# Side-chain changes in a minibinder against a putative pterin-4-alpha-carbinolamine dehydratase

The surface this binder covered was a mostly helical face of a putative bacterial pterin-4-alpha-carbinolamine dehydratase, where leucines and a phenylalanine lay among small polar residues and charged side chains. The binder was a 94-residue minibinder. All structures and binding effects here were computed, and none was measured.

Target sequence: MEEKLQQREIEEALGELPGWNYEGGYIRKEYITKNWKETVFLFNAIASLAEALWHHPDVELGYKRVLVKLQTHEVGGITKRDTELAKEIERLAGLILKR

Starting binder: SKEFLKYEITKEDLKNEEIQNKLEEVIRKIAKEAGMDKEDVEDVIELIKEQSESITMRELILILAGAALTAGTPFSEKSIEFLKEFRDFVEKYR

Structure prediction before any mutation:
Amino acid sequence: MEEKLQQREIEEALGELPGWNYEGGYIRKEYITKNWKETVFLFNAIASLAEALWHHPDVELGYKRVLVKLQTHEVGGITKRDTELAKEIERLAGLILKR
Amino acid sequence: SKEFLKYEITKEDLKNEEIQNKLEEVIRKIAKEAGMDKEDVEDVIELIKEQSESITMRELILILAGAALTAGTPFSEKSIEFLKEFRDFVEKYR
Repeated sequence: MEEKLQQREIEEALGELPGWNYEGGYIRKEYITKNWKETVFLFNAIASLAEALWHHPDVELGYKRVLVKLQTHEVGGITKRDTELAKEIERLAGLILKR
Repeated sequence: SKEFLKYEITKEDLKNEEIQNKLEEVIRKIAKEAGMDKEDVEDVIELIKEQSESITMRELILILAGAALTAGTPFSEKSIEFLKEFRDFVEKYR
């Protein structure tokens, strides 16, 4: 059973995650891409990561945007699974979006 | 295995001409397996070669899986075997 993080623990984790914020019960970040193909590419890489870790974000796609939202529904809040996946996503996005 | 996924391809490896050539060979095999078009293959190769920091095998797999899915093909066990050949090359060359 994952433990629900307290506000200060969430804020501490977000201090390591540029552009991520805690809003509406989620930790979230919007990634801007250069075109539709890069949007799909980033999403597919994130989806593969989420499946490998068996922890799945809510994702919204726009023409040049990927909004990633994370929470642990089972506990109604944020857990270490969310903040660890956010770290993995941030690293992966950094590799993909460098230009 | 978890050891394979944690294998680190250093930034020095990525700058080494022989290792770069082998990596390109492996990526092209994976891209052919996935049916990627030529422009996308070159984009992915350039993306990986231009990394300024080390990458893990897991990260390389995630990039390549994302590219393969974008081309409409799930990442295969055969593609994993190509990456194991790359790891073996790097170990032998070092």

Every change was made in the binder, and each variant was built on and compared with the best design so far.

## Asp40→Thr

As far as binding the target went, Asp40→Thr was predicted to be strongly detrimental. Asp40, in binder helix 4, had rested against target Lys37 and formed a salt bridge with it. The variant could not be placed reliably on the target. Threonine has no charge, so losing that pairing was a plausible cause.

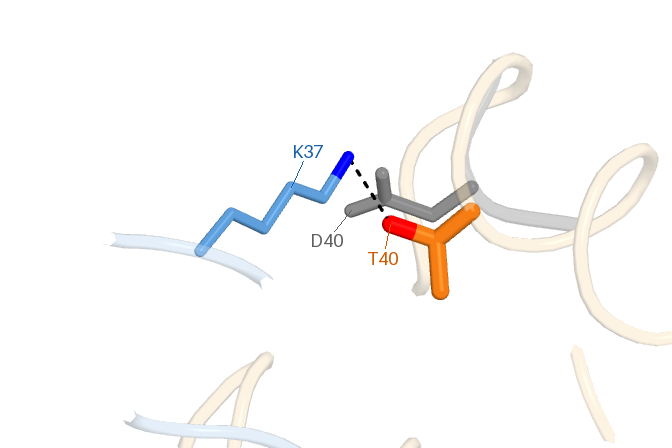
Asp40→Thr beside target Lys37, with the old side chain in gray, the new one in orange and the target in blue. Throughout, dashed lines are the polar contacts of just the one model drawn; only those that persist from model to model count as bonds in the text.

## Arg58→Tyr and Ile63→Arg

Applied to this binder, Arg58→Tyr with Ile63→Arg was predicted to be very harmful to binding. In helix 5, Arg58 had only grazed the target, while Ile63 had leaned on target Phe41 and Leu95. No dependable binding arrangement emerged. Putting a charge against those hydrophobic residues could have been costly, though neither change was tested alone.

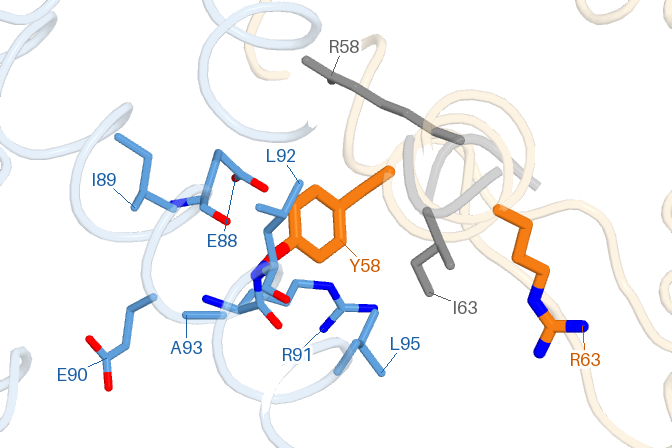
Arg58→Tyr and Ile63→Arg, with target residues including Glu88, Arg91, Leu92 and Leu95.

## Asp40→Tyr and Gln51→Leu

Versus the best design so far, Asp40→Tyr with Gln51→Leu was modelled to bind about equally well, and was not kept. The binder shifted: Tyr40 met target Phe41 and hydrogen-bonded to target Asn44, while binder Asp43 took over the Lys37 salt bridge. Loop residue 51 still touched target Leu95 but lost its hydrogen bond to that backbone, and binder Leu47 and Ile63 lost hydrophobic contacts. Gains and losses may have cancelled.

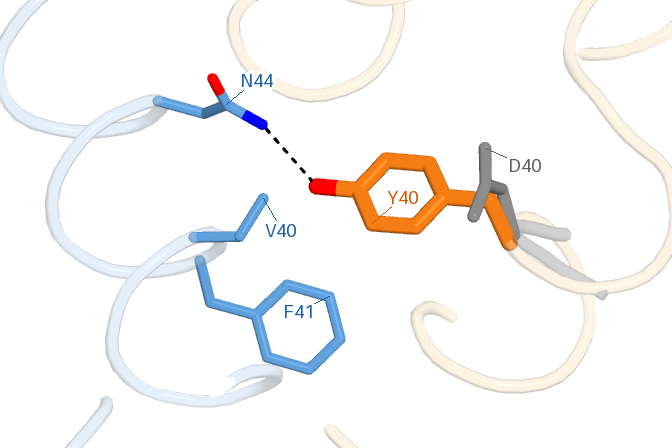
Asp40→Tyr near target Val40, Phe41 and Asn44, with the old binder overlaid on the new pose.

## Ile55→Val and Ile63→Tyr

With Ile55→Val and Ile63→Tyr, the computed complex seemed far more loosely bound. Both isoleucines, one in the loop and one in helix 5, had contacted target Leu95. Valine could have fallen short or tyrosine crowded the interface, but the variant's placement was too uncertain to tell.

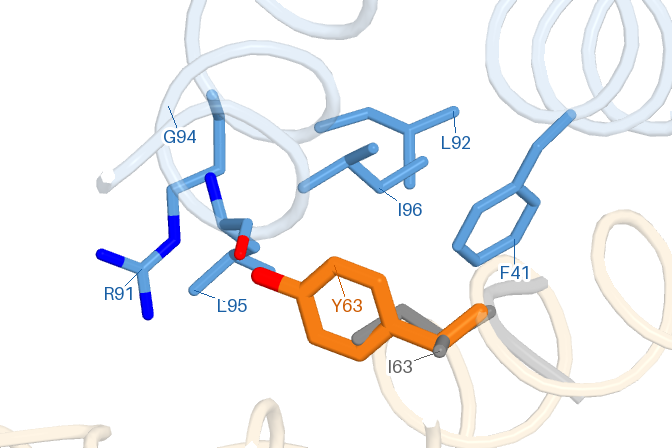
Ile63→Tyr overlaid on the earlier design's pose, near target Phe41, Leu92, Leu95 and Ile96.

## Ala65→Lys and Glu91→Lys

Predicted affinity after Ala65→Lys and Glu91→Lys stood above that of the best design so far, and both were carried forward. Position 65 in helix 5 only brushed target Ser48 before and after, and binder position 91 in helix 6 had no lasting target contact. Binder Asp40 lost its packing against Lys37. These contacts did not explain the gain.

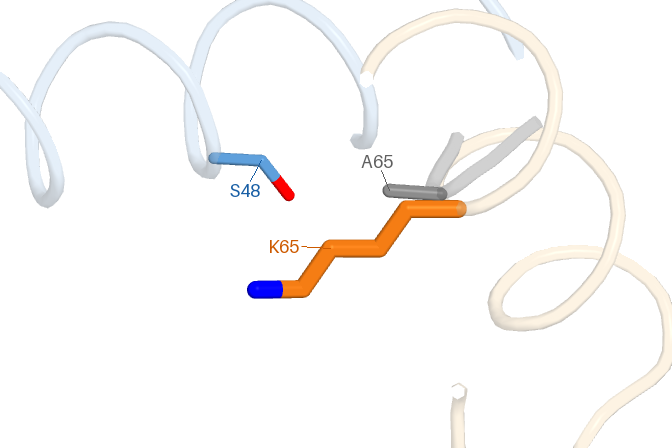
Ala65→Lys beside target Ser48.

## Leu62→Ala and Ile63→Ala

For binding the target, Leu62→Ala with Ile63→Ala was computed to be roughly neutral, and was not adopted. Ala62 still reached target Leu49 and Leu92 but no longer Ser48, and Ala63 made only glancing contacts. The binder's loop lost contacts with target Arg91 and Leu95. Perhaps in compensation, binder Arg58 settled against target Leu49 and Leu53 and paired with Glu88.

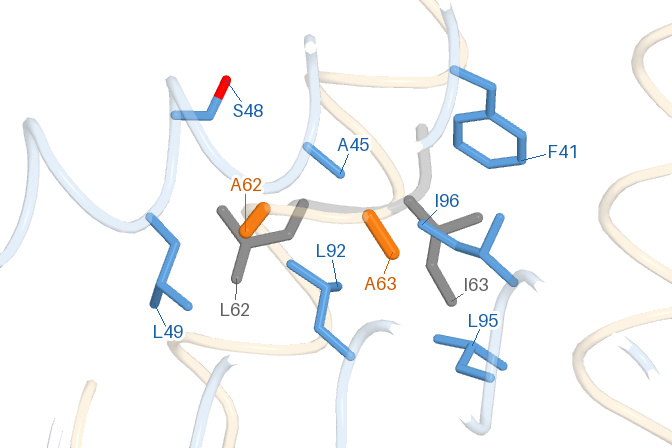
Leu62→Ala and Ile63→Ala, with target residues including Phe41, Ser48, Leu49, Leu92 and Leu95.

## Glu59→Tyr

In this binder, Glu59→Tyr was predicted to be highly detrimental to binding. Glu59, in helix 5, had lain against target Arg91 and Leu95 and formed a salt bridge with the arginine. Tyrosine touched both, added Leu92 and hydrogen-bonded to target Glu88. That suggested the charge pair was worth more than the added contacts.

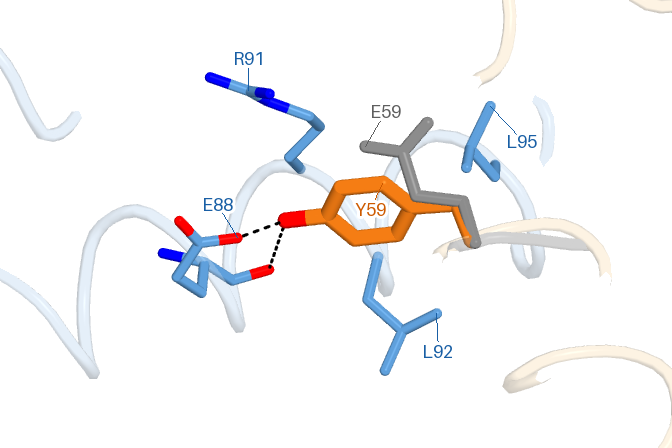
Glu59→Tyr among target Glu88, Arg91, Leu92 and Leu95.

## Lys65→Gln

Compared with the best design so far, the Lys65→Gln variant was expected to bind worse. Glutamine sat more closely against target Ser48 than lysine had, so the contacts offered no clear reason. The lost positive charge may have mattered, although the lysine had shown no salt bridge to the target.

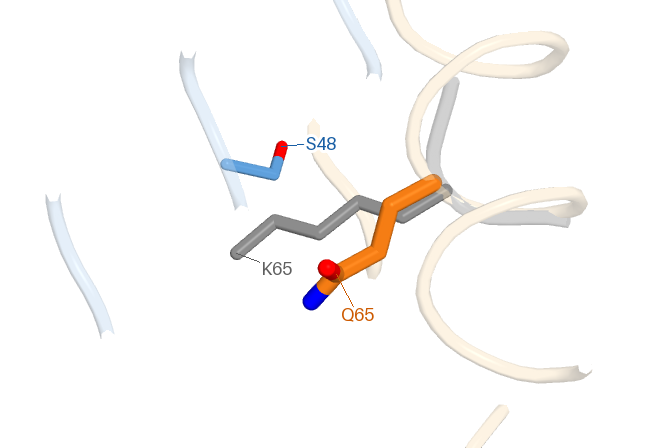
Lys65→Gln next to target Ser48.

## Gln51→Phe

With Gln51→Phe, the modelled complex seemed more loosely bound. The loop glutamine had rested on target Leu95 and hydrogen-bonded to its backbone. Phenylalanine, whose ring cannot make that bond, only skimmed target Leu95 and Lys98, so it apparently replaced neither interaction.

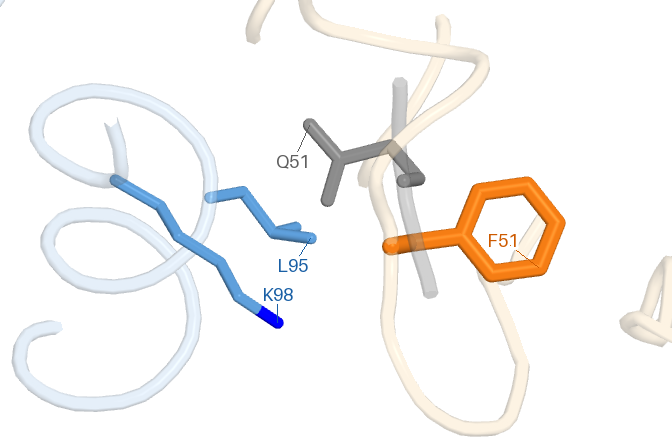
Gln51→Phe near target Leu95 and Lys98.

## Glu53→Gln and Glu59→Asp

Computed affinity after Glu53→Gln and Glu59→Asp rose above that of the best design so far, and both were kept. Loop residue Glu53 had by then no stable target contact, whereas Gln53 hydrogen-bonded to target Arg91 and touched Leu95. The shorter Asp59 preserved the Arg91 salt bridge and the Leu95 contact, and binder Arg58 gained a salt bridge to target Glu88. This richer polar network probably helped, though neither change could be credited alone.

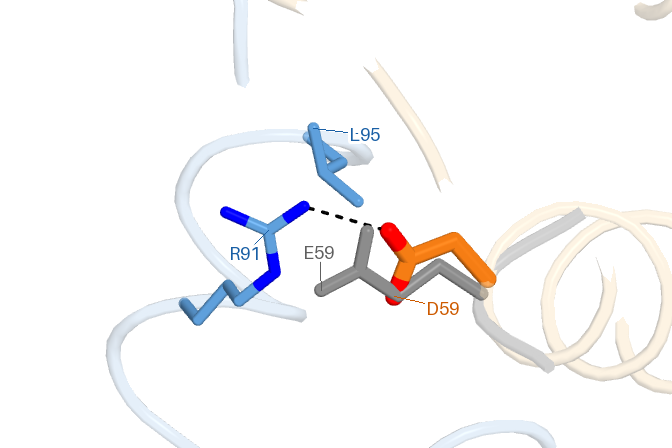
Glu59→Asp with target Arg91 and Leu95.

## Asp59→Asn and Ala67→Ile

As for binding, Asp59→Asn with Ala67→Ile was predicted to be severely detrimental. The variant found no convincing position on the target. Asparagine removed the charge that had paired with target Arg91, and isoleucine added branched bulk where helix 5 had met target Phe41. Either could have been responsible.

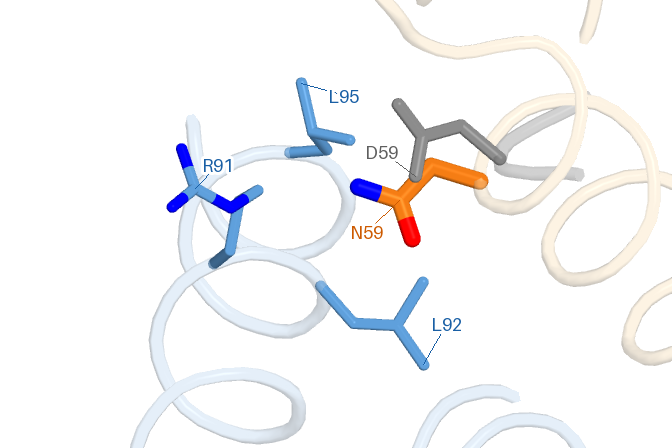
Asp59→Asn near target Arg91, Leu92 and Leu95.

## Lys65→Asn and Ala67→Trp

Applied together, Lys65→Asn and Ala67→Trp were predicted to weaken binding greatly. Lys65 had by now been lying against target Ser48, which asparagine hardly reached. Trp67 kept the contact with target Phe41 and extended to Lys37, but binder Thr70 lost its hydrogen bond to the Phe41 backbone. The large ring may have disturbed the helix's seating, and losing the lysine may also have hurt.

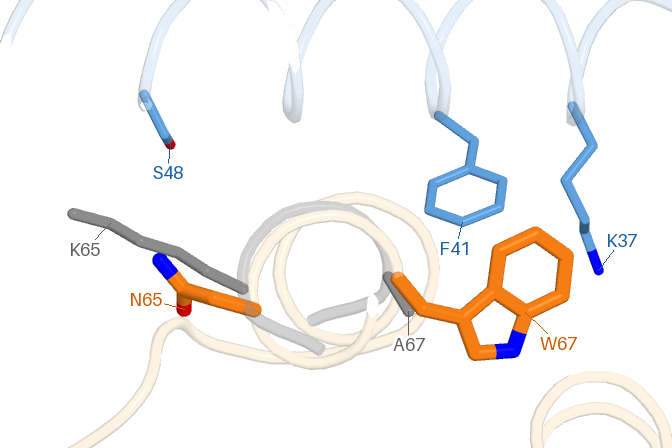
Ala67→Trp and Lys65→Asn with target Lys37, Phe41 and Ser48.

## Asp13→Glu

Against the best design so far, the Asp13→Glu variant was modelled to bind about as well, and was not retained. Neither residue made a persistent target contact from helix 2, so lengthening the acid presumably had little to affect.

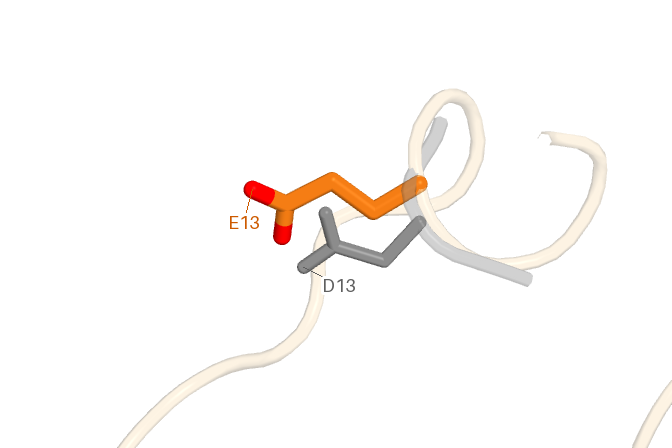
Asp13→Glu, with no target residue close enough to draw.

## Gln53→Asn and Lys65→Tyr

With Gln53→Asn and Lys65→Tyr, the predicted complex seemed much more loosely bound. Asparagine, one methylene shorter, lost both the hydrogen bond to target Arg91 and the contact with Leu95. Tyr65 still lay against target Ser48 but carried no charge. Reduced reach, lost charge or both could have contributed.

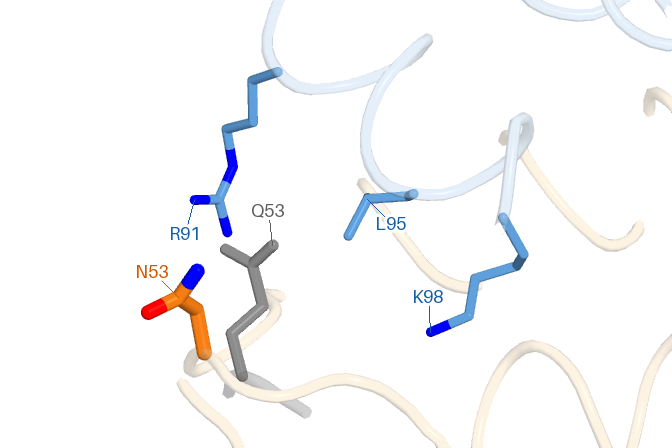
Gln53→Asn near target Arg91, Leu95 and Lys98.

## Asp40→Ala and Leu47→Val

Expected affinity after Asp40→Ala and Leu47→Val stood far below that of the best design so far. Ala40 lost the salt bridge to target Lys37, although binder Glu39 picked it up. Leu47, also in helix 4, had packed against target Phe41 and Ile96, which valine scarcely reached. Binder Gln53, Ile55 and Leu62 lost contacts too, suggesting a wider loosening that a substitute salt bridge could not repair.

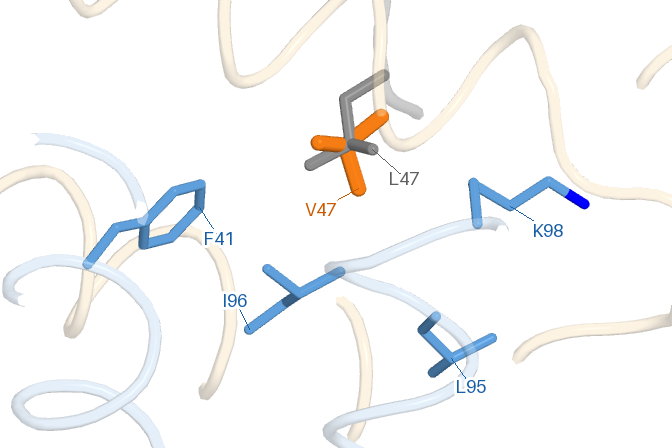
Leu47→Val with target Phe41, Leu95, Ile96 and Lys98.

## Ser52→Gln and Gly66→Arg

Where binding was concerned, Ser52→Gln with Gly66→Arg was computed to be very damaging. Loop residue Ser52 had made no regular target contact, while Gly66 in helix 5 had lightly touched target Phe41, Asn44 and Ala45. No trustworthy complex emerged, possibly because arginine was too large for that space, though its effect was not isolated.

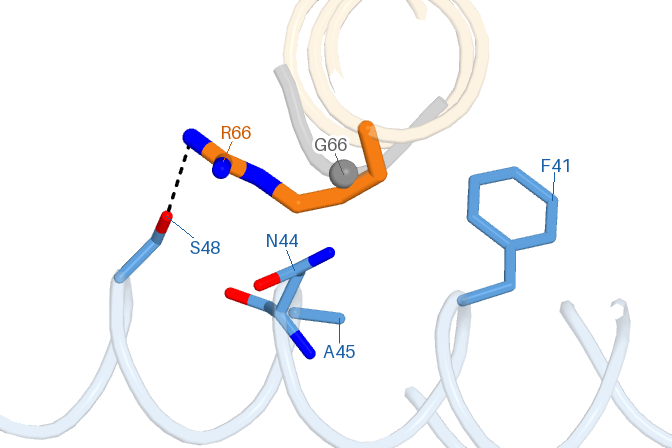
Gly66→Arg facing target Phe41, Asn44, Ala45 and Ser48.

## Gly66→Ala

Applied to this binder, Gly66→Ala was predicted to benefit binding, and was carried forward. The new methyl group nestled against target Phe41, Asn44 and Ala45, which glycine had only brushed. Binder Asp43 gained a salt bridge to target Lys37, while binder Ala67 and Thr70 lost contacts with Phe41. Alanine likely filled a small gap, and it also generally stabilizes helices better than glycine.

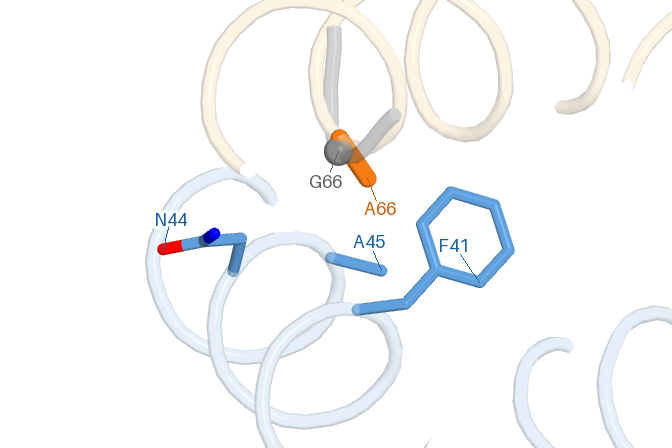
Gly66→Ala facing target Phe41, Asn44 and Ala45.

## Leu62→Met and Leu69→Thr

Versus the best design so far, Leu62→Met with Leu69→Thr was modelled to bind far worse. In helix 5, Met62 kept contact with target Ser48 but lost Leu49 and Leu92, while Thr69 still met target Asn44. Binder Asp43 and Lys65 lost contacts, and Leu47 and Ala67 gained some. Losing the two target leucines, which even Ala62 had reached, was a possible cause.

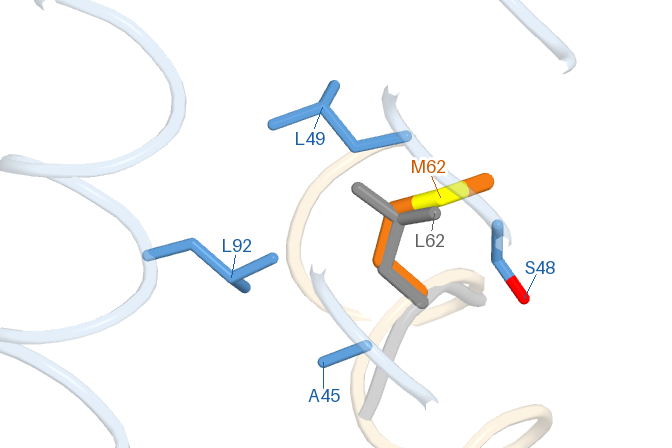
Leu62→Met among target Ala45, Ser48, Leu49 and Leu92.

## The best design and what this target wants

The best design overall was the Gly66→Ala variant, which also carried Glu53→Gln, Glu59→Asp, Ala65→Lys and Glu91→Lys. It was predicted to bind far better than the starting binder, with a confidently modelled interface.

Final binder: SKEFLKYEITKEDLKNEEIQNKLEEVIRKIAKEAGMDKEDVEDVIELIKEQSQSITMRDLILILKAAALTAGTPFSEKSIEFLKEFRDFVKKYR

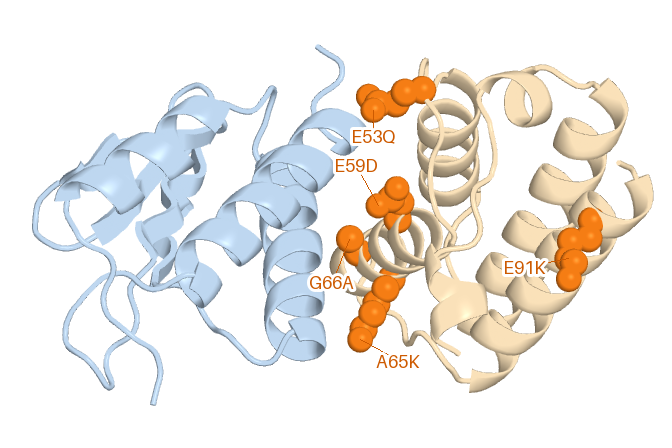
The final complex, with the target in pale blue, the binder in pale orange and side chains that differ from the start as orange spheres.

The predictions favored a close-fitting helix 5 at the center of the interface. That meant alanine at binder position 66 against target Phe41, Asn44 and Ala45, and a hydrophobic residue at 62 that reached target Leu49 and Leu92. Binder Leu47 also covered Phe41, while Ile55, Ile63 and the glutamines at 51 and 53 gathered around target Leu95.

Around this core, they favored complementary charges: binder Asp40 and Asp43 for target Lys37, an acid at 59 for target Arg91, and binder Arg58 for target Glu88. Lysine was preferred at binder position 65, for reasons the contacts left unclear.

The predictions argued against removing the acid at 59 or putting threonine at 40 or phenylalanine at 51. On the weaker evidence of paired changes, they also disfavored shorter side chains at 47 and 53, and larger ones than isoleucine at 63 or alanine at 66 and 67.